# Replacements in a minibinder for a Vibrio transcriptional regulator

An aspartate sits between an isoleucine and a tyrosine on one helix of the target, a charged side chain among greasy neighbors. The target is a helix-turn-helix transcriptional regulator from Vibrio, possibly just one domain of it. All structures and binding effects here come from computation, with no experiment behind them.

Target sequence: MFIKKANVARKLSVSCNSLDNWDDLPKSISSPRLGKSRYYIEEQINNWLLAKINQRPTTKEYSGDVKDEQCIRMSELKAITGLSRSKIYALIADKNFPRQVAIGQRVSVWLKSEIDYWFLSHECLVTNEY

Starting minibinder, 80 residues: QEIEEIEKLAEGFDPQHRYLFRLAVEIIKQGKKPKNPYVKKKLKLLRKFVKRQIKEYKKDKELVKLYKIVLKLVEEVLAQ

A model of the two together, with the target as the first chain:
Amino acid sequence: MFIKKANVARKLSVSCNSLDNWDDLPKSISSPRLGKSRYYIEEQINNWLLAKINQRPTTKEYSGDVKDEQCIRMSELKAITGLSRSKIYALIADKNFPRQVAIGQRVSVWLKSEIDYWFLSHECLVTNEY
Amino acid sequence: QEIEEIEKLAEGFDPQHRYLFRLAVEIIKQGKKPKNPYVKKKLKLLRKFVKRQIKEYKKDKELVKLYKIVLKLVEEVLAQ
């Protein structure tokens, strides 16, 4: 099936323009009959994302459903965890936080399915001192 | 009805709790839909998490109230 370019960008938590810069991203489809919207073949996008997920240097296998996956960027991750960037990467180094997925040059995302599981498993919710 | 109450009350909390309660609502809604085998595991994990939070934060009446609503809904979905 087809997925709009805007929905791919939303899924990956990037701008639409970012997608134009990635040489390994599946080719978009455009047509005068589709108007101004650009589309991708959804299966190709999902297979591409799954390949990126599996390229991570980790022993833990991805167990989510890539069709339903949502990516999260560092700014949102900081907001929902209350952690600094440096603390998040320290936890990743200690294997106590989900590892990022590199989806483009200097573009890292986290998988919502893995963040959700981490939250529910590790009792990260603390009323920190404020 | 109760989902709307959770969403409304959660808006008054810090970003971490807002994320958690949105996640809880998401899992509960998924559990009401048929034929998602991964949702049962998530519901059980959420139930365990919420039971611990009720014990940990028993002096915070507003937070405990919200966790108890979540727990009620999770148990209803699991009983189906």

The binder meets the target through its helices 2 and 3. Each round alters the best design so far, initially the starting sequence. Residues belong to the binder unless marked as the target's.

## Round 1: E26D/I27Y

On helix 2, E26 forms a salt bridge with target K112 near the like-charged target D116, and I27 grazes target L120. In this binder, E26D/I27Y sharply reduces predicted binding. No reliable pose emerges. A shorter acid or a bulkier neighbor could each disturb the fit.

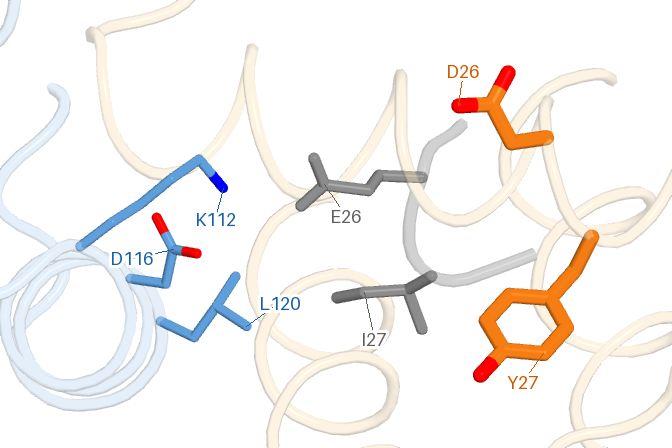
E26D/I27Y overlaid on the earlier pose by target K112, D116 and L120, with old side chains gray, new ones orange and target residues blue. Throughout, dashed lines are the polar contacts of just the one model drawn; the text counts only contacts that most of the models share.

## Round 2: H17M/L45M

H17 on helix 2 brushes target L125 and T127, while L45 on helix 3 rests against target Y117. For H17M/L45M, the model expects binding to fall steeply. The complex is too uncertain to show what either flexible methionine does.

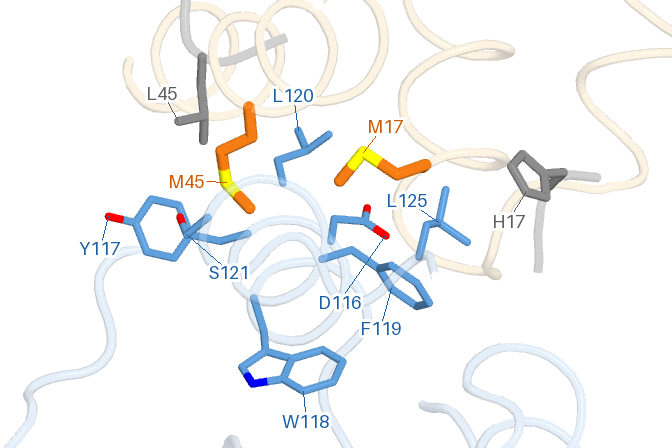
H17M/L45M overlaid on the earlier pose, near target Y117, L120 and L125.

## Round 3: Y19F/F49Y

Y19 lies against target I80 and F119 and hydrogen-bonds to target D116. F49 covers target L120 and L125. With Y19F/F49Y, the binder is predicted to bind far less avidly. It finds no dependable placement. Plausibly, one hydroxyl is missed beside the aspartate, or the other is unwelcome among leucines.

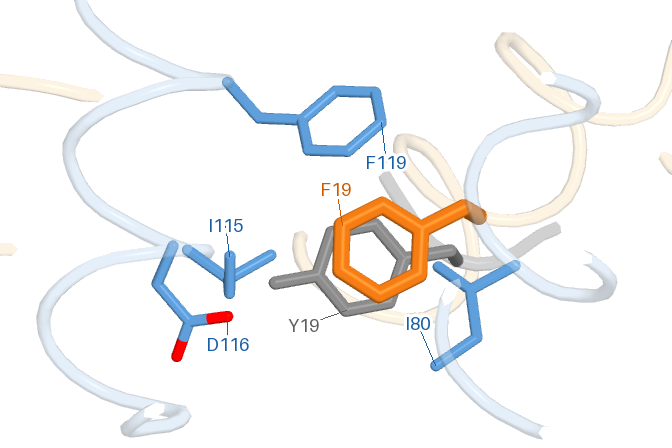
Y19F with target I80, I115, D116 and F119.

## Round 4: H17V/Q53H

H17 and helix 3's Q53 both skim target L125, and H17 also skims target T127. My guess from the model is that H17V/Q53H greatly weakens binding. Both new residues still only skim that leucine, the binder shifts, and Q16 leaves target T81. These small changes hardly explain so large a drop.

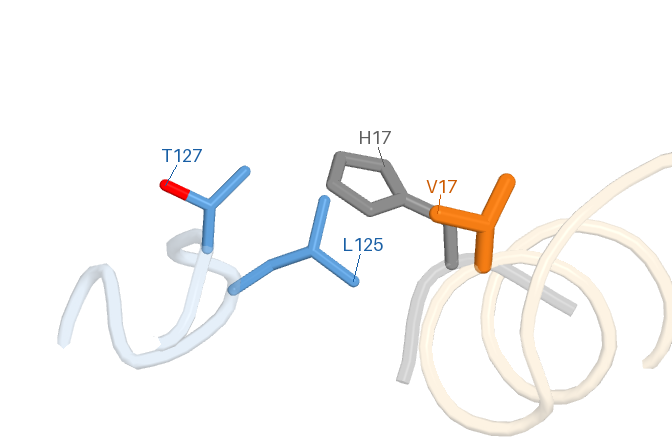
H17V with target L125 and T127.

## Round 5: L20F/L45P

L20 nestles against target L125, and L45 against target Y117. Introducing L20F/L45P greatly decreases the binder's computed affinity. No trustworthy pose remains. Proline lacks the backbone NH that a helix needs and may distort helix 3, though the larger phenylalanine could also crowd the interface.

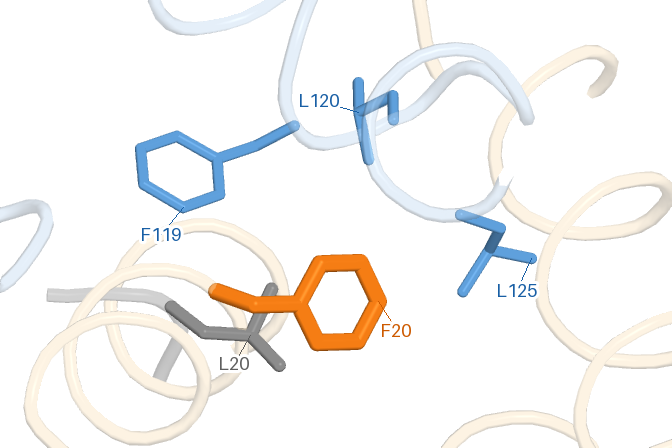
L20F with target F119, L120 and L125.

## Round 6: Q16R/L46V

Q16 leans on target T81 and L125, and L46 just reaches target L120. In this binder, Q16R/L46V reduces predicted binding. V46 remains marginal, while R16 meets target I80 and forms a salt bridge with target E123. In the shifted pose, R52 loses its packing and salt bridge with that glutamate, and Y57 loses its hydrogen bond to the target L125 backbone. The new arginine may simply displace an existing partner.

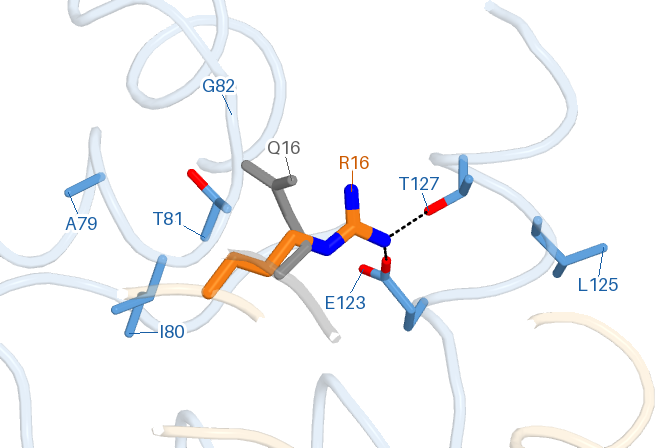
Q16R with target I80, T81, E123 and L125.

## Round 7: P15I/R52H

P15 grazes target A79, and R52 lies along target E123, pairing with its charge. For P15I/R52H, the model expects a large fall in binding. The pose is unresolved. Histidine, short and mostly neutral, is probably a poor stand-in for arginine, but losing proline near the start of helix 2 may also matter.

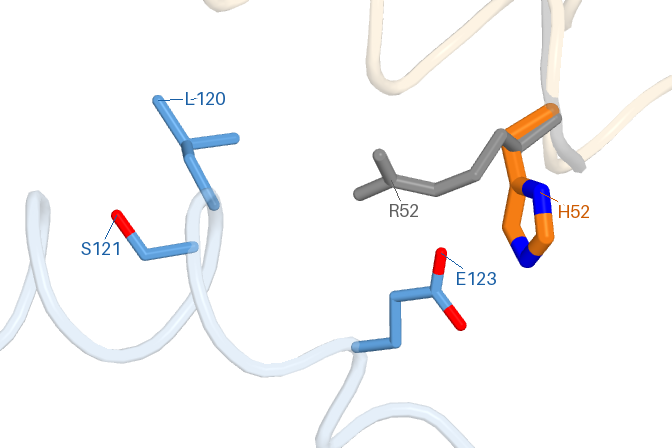
R52H overlaid on the earlier pose, by target L120, S121 and E123.

## Round 8: L46F/F49M

L46 sits at the edge of target L120, while F49 covers both it and target L125. With L46F/F49M, the modelled binder may well bind less avidly. F46 and K42 now engage target L120, and M49 moves to target E123. The shift pulls Q16, L23 and L45 off target T81, L120 and Y117, respectively. Relocating the aromatic ring seems to cost more packing than it adds.

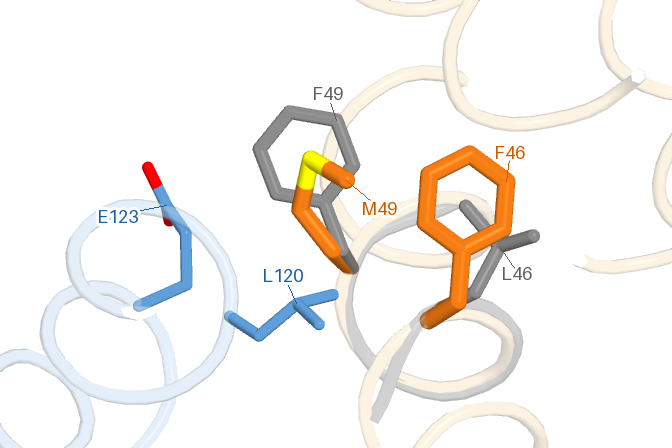
L46F/F49M by target L120 and E123, with the old binder overlaid on the new pose.

## Round 9: L45M/L46I

L45 contacts target Y117, and L46 lightly touches target L120. My guess, following the calculation, is that L45M/L46I weakens binding. M45 keeps the tyrosine contact and I46 settles against the leucine, but Y57's hydrogen bond to the target backbone disappears. Beta-branched isoleucine may suit the helix less well, though the cause is unclear.

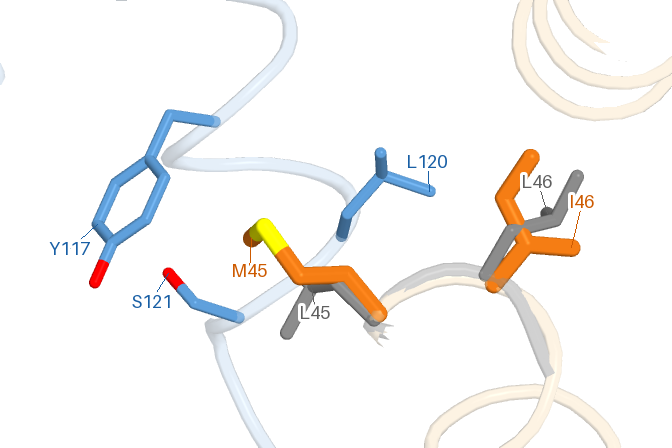
L45M/L46I with target Y117, L120 and S121.

## Round 10: E26D/L46F

E26 pairs with target K112, and L46 only brushes target L120. Introducing E26D/L46F lowers predicted affinity by a wide margin. D26 keeps the salt bridge, F46 presses on the leucine, and Q53 reaches target T127. However, the binder moves, separating L45 from target Y117, F49 from target L120 and Y57 from the target backbone. Both L46F variants shift and lose the L45 contact, suggesting that the ring pushes helix 3 out of place.

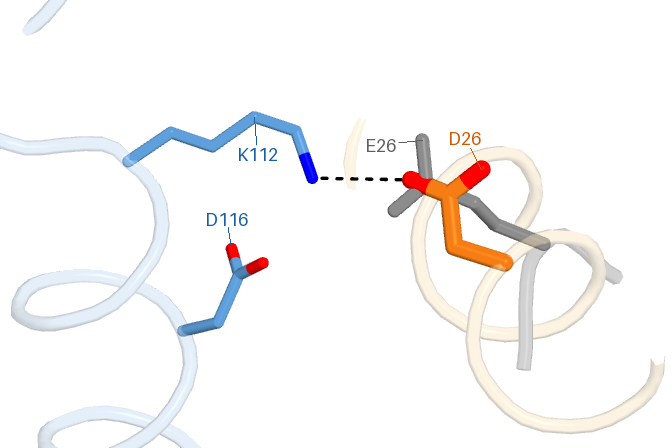
E26D with target K112 and D116.

## Round 11: I27K/R52Q

I27 skims target L120, and R52 bridges to target E123. In this binder, I27K/R52Q is predicted to reduce binding severely. No credible pose results. A charge arrives beside a greasy residue while another leaves its acidic partner, and either could be responsible.

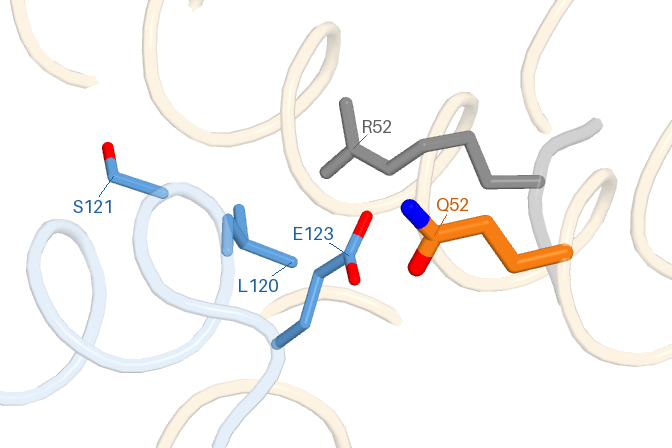
R52Q overlaid on the earlier pose, by target L120, S121 and E123.

## Round 12: F21L/E56K

Neither F21 on helix 2 nor E56 on helix 3 touches the target consistently. For F21L/E56K, the model expects binding to rise, and this becomes the best design so far. L21 stays off the interface, while K56 rests on target T127 and hydrogen-bonds to its backbone. The pose shifts, and Q16 trades target T81 for a hydrogen bond to the target I80 backbone. Y57's hydrogen bond goes, so it is evidently dispensable. Lysine can donate to a carbonyl where glutamate cannot, which may help, but F21L could contribute too.

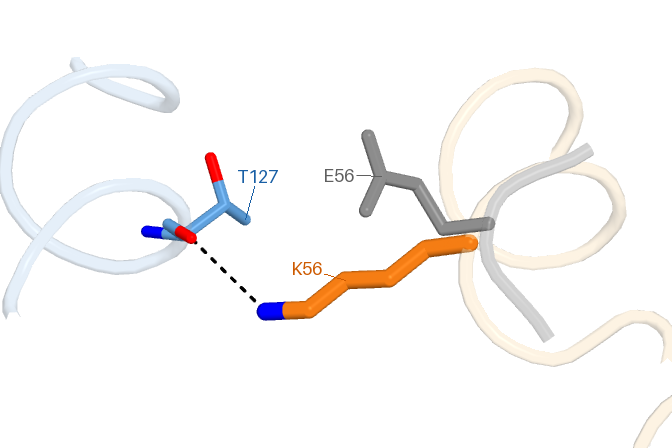
E56K by target T127, with the old binder overlaid on the new pose.

## Round 13: I27F/K56R

In the F21L/E56K design, I27 grazes target L120 and K56 holds target T127. With I27F/K56R, the binder is expected to bind much less avidly. Its placement becomes uncertain. Arginine preserves the charge but changes the geometry, and phenylalanine may be too bulky at position 27.

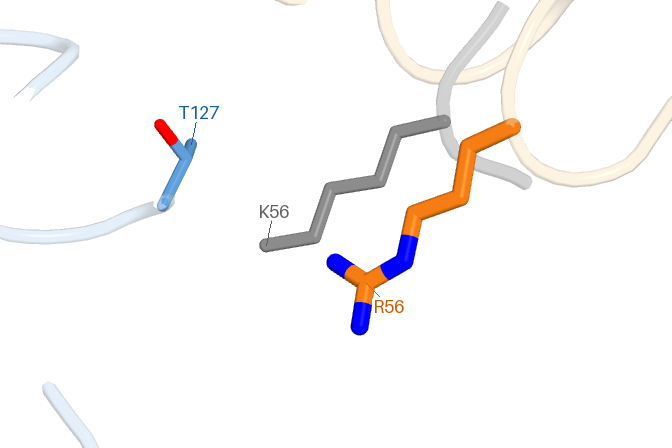
K56R overlaid on the earlier pose, by target T127.

## Round 14: P15W/E26Y

P15 now sits against target A79, and E26 still pairs with target K112. My guess from the prediction is that P15W/E26Y weakens binding drastically. No convincing complex forms. Tyrosine cannot make the salt bridge, and tryptophan may not fit where compact proline did.

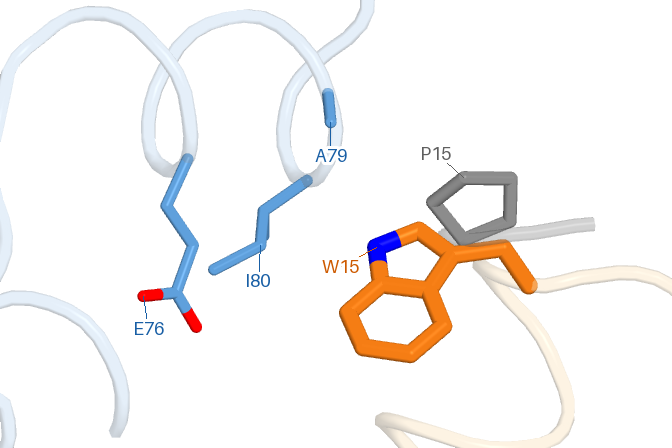
P15W with target E76, A79 and I80.

## Round 15: K29R/K41E

K29 on helix 2 and K41 on helix 3 have no lasting target contacts. Introducing K29R/K41E increases computed affinity, and both replacements are carried forward. Neither new residue engages the target, so contacts do not explain the gain. An effect on overall charge or helix stability is possible.

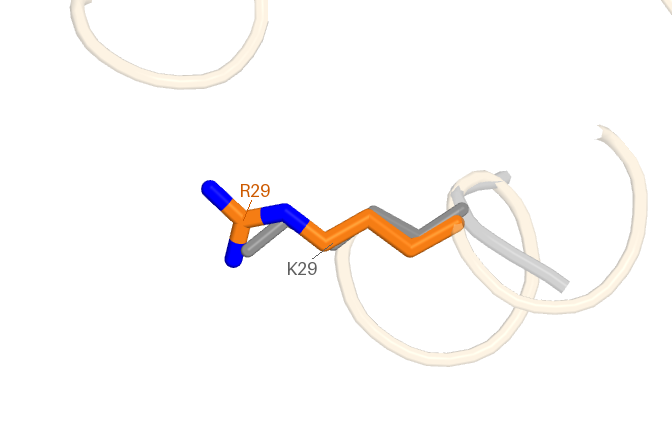
K29R, with no target residue close enough to draw.

## Round 16: Q1S/L23M

Q1 lies in a loop with no steady target contact, while L23 on helix 2 rests on target D116 and L120. In this binder, Q1S/L23M boosts predicted binding, and both are kept. S1 stays clear, M23 retains both partners, and L46 now sits firmly against target L120. Flexible methionine may let the surrounding side chains settle, although its effect is not isolated.

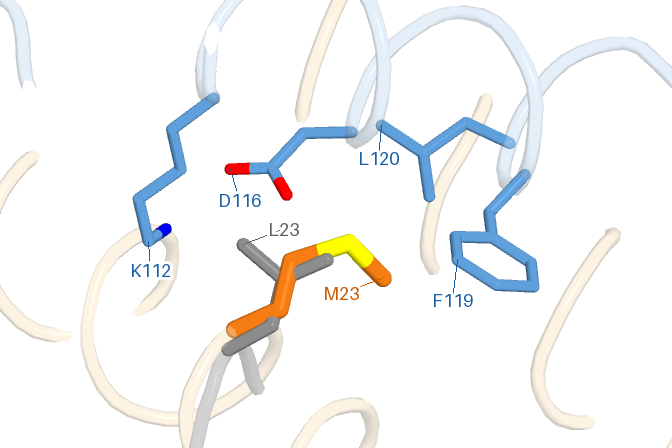
L23M with target K112, D116, F119 and L120.

## The resulting design

The best design overall carries Q1S/F21L/L23M/K29R/K41E/E56K. It is predicted to bind far better than the start, with a confidently modelled interface, although K56's hold on target T127 is not among its final contacts.

Final sequence: SEIEEIEKLAEGFDPQHRYLLRMAVEIIRQGKKPKNPYVKEKLKLLRKFVKRQIKKYKKDKELVKLYKIVLKLVEEVLAQ

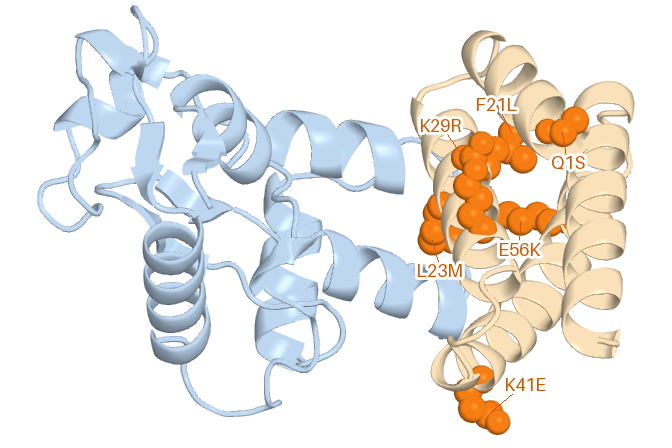
The whole final complex, with the target pale blue, the binder pale orange and side chains that differ from the start as orange spheres.

## What this target wants

The predictions favor a hydrophobic center: M23, I27, L46 and F49 around target L120, L20 and F49 on target F119, and L45 on target Y117. Tyrosine suits position 19, where its ring meets target I72, I80, K112 and F119 and its hydroxyl can bond to target D116.

At the rim, they favor compact P15 against target A79, Q16 bonding to the target I80 backbone, and acidic E26 opposite target K112. Long R52 lies along target E123 and bonds to the target L120 backbone in the final model.

They disfavor aromatics at 15, 27 and 46, lysine at 27, proline within helix 3, and shorter residues at 26 or 52. Because replacements came in pairs, each of these cautions is an inference. Throughout, the predictions tend to favor preserving the central packing over adding a contact that disrupts it.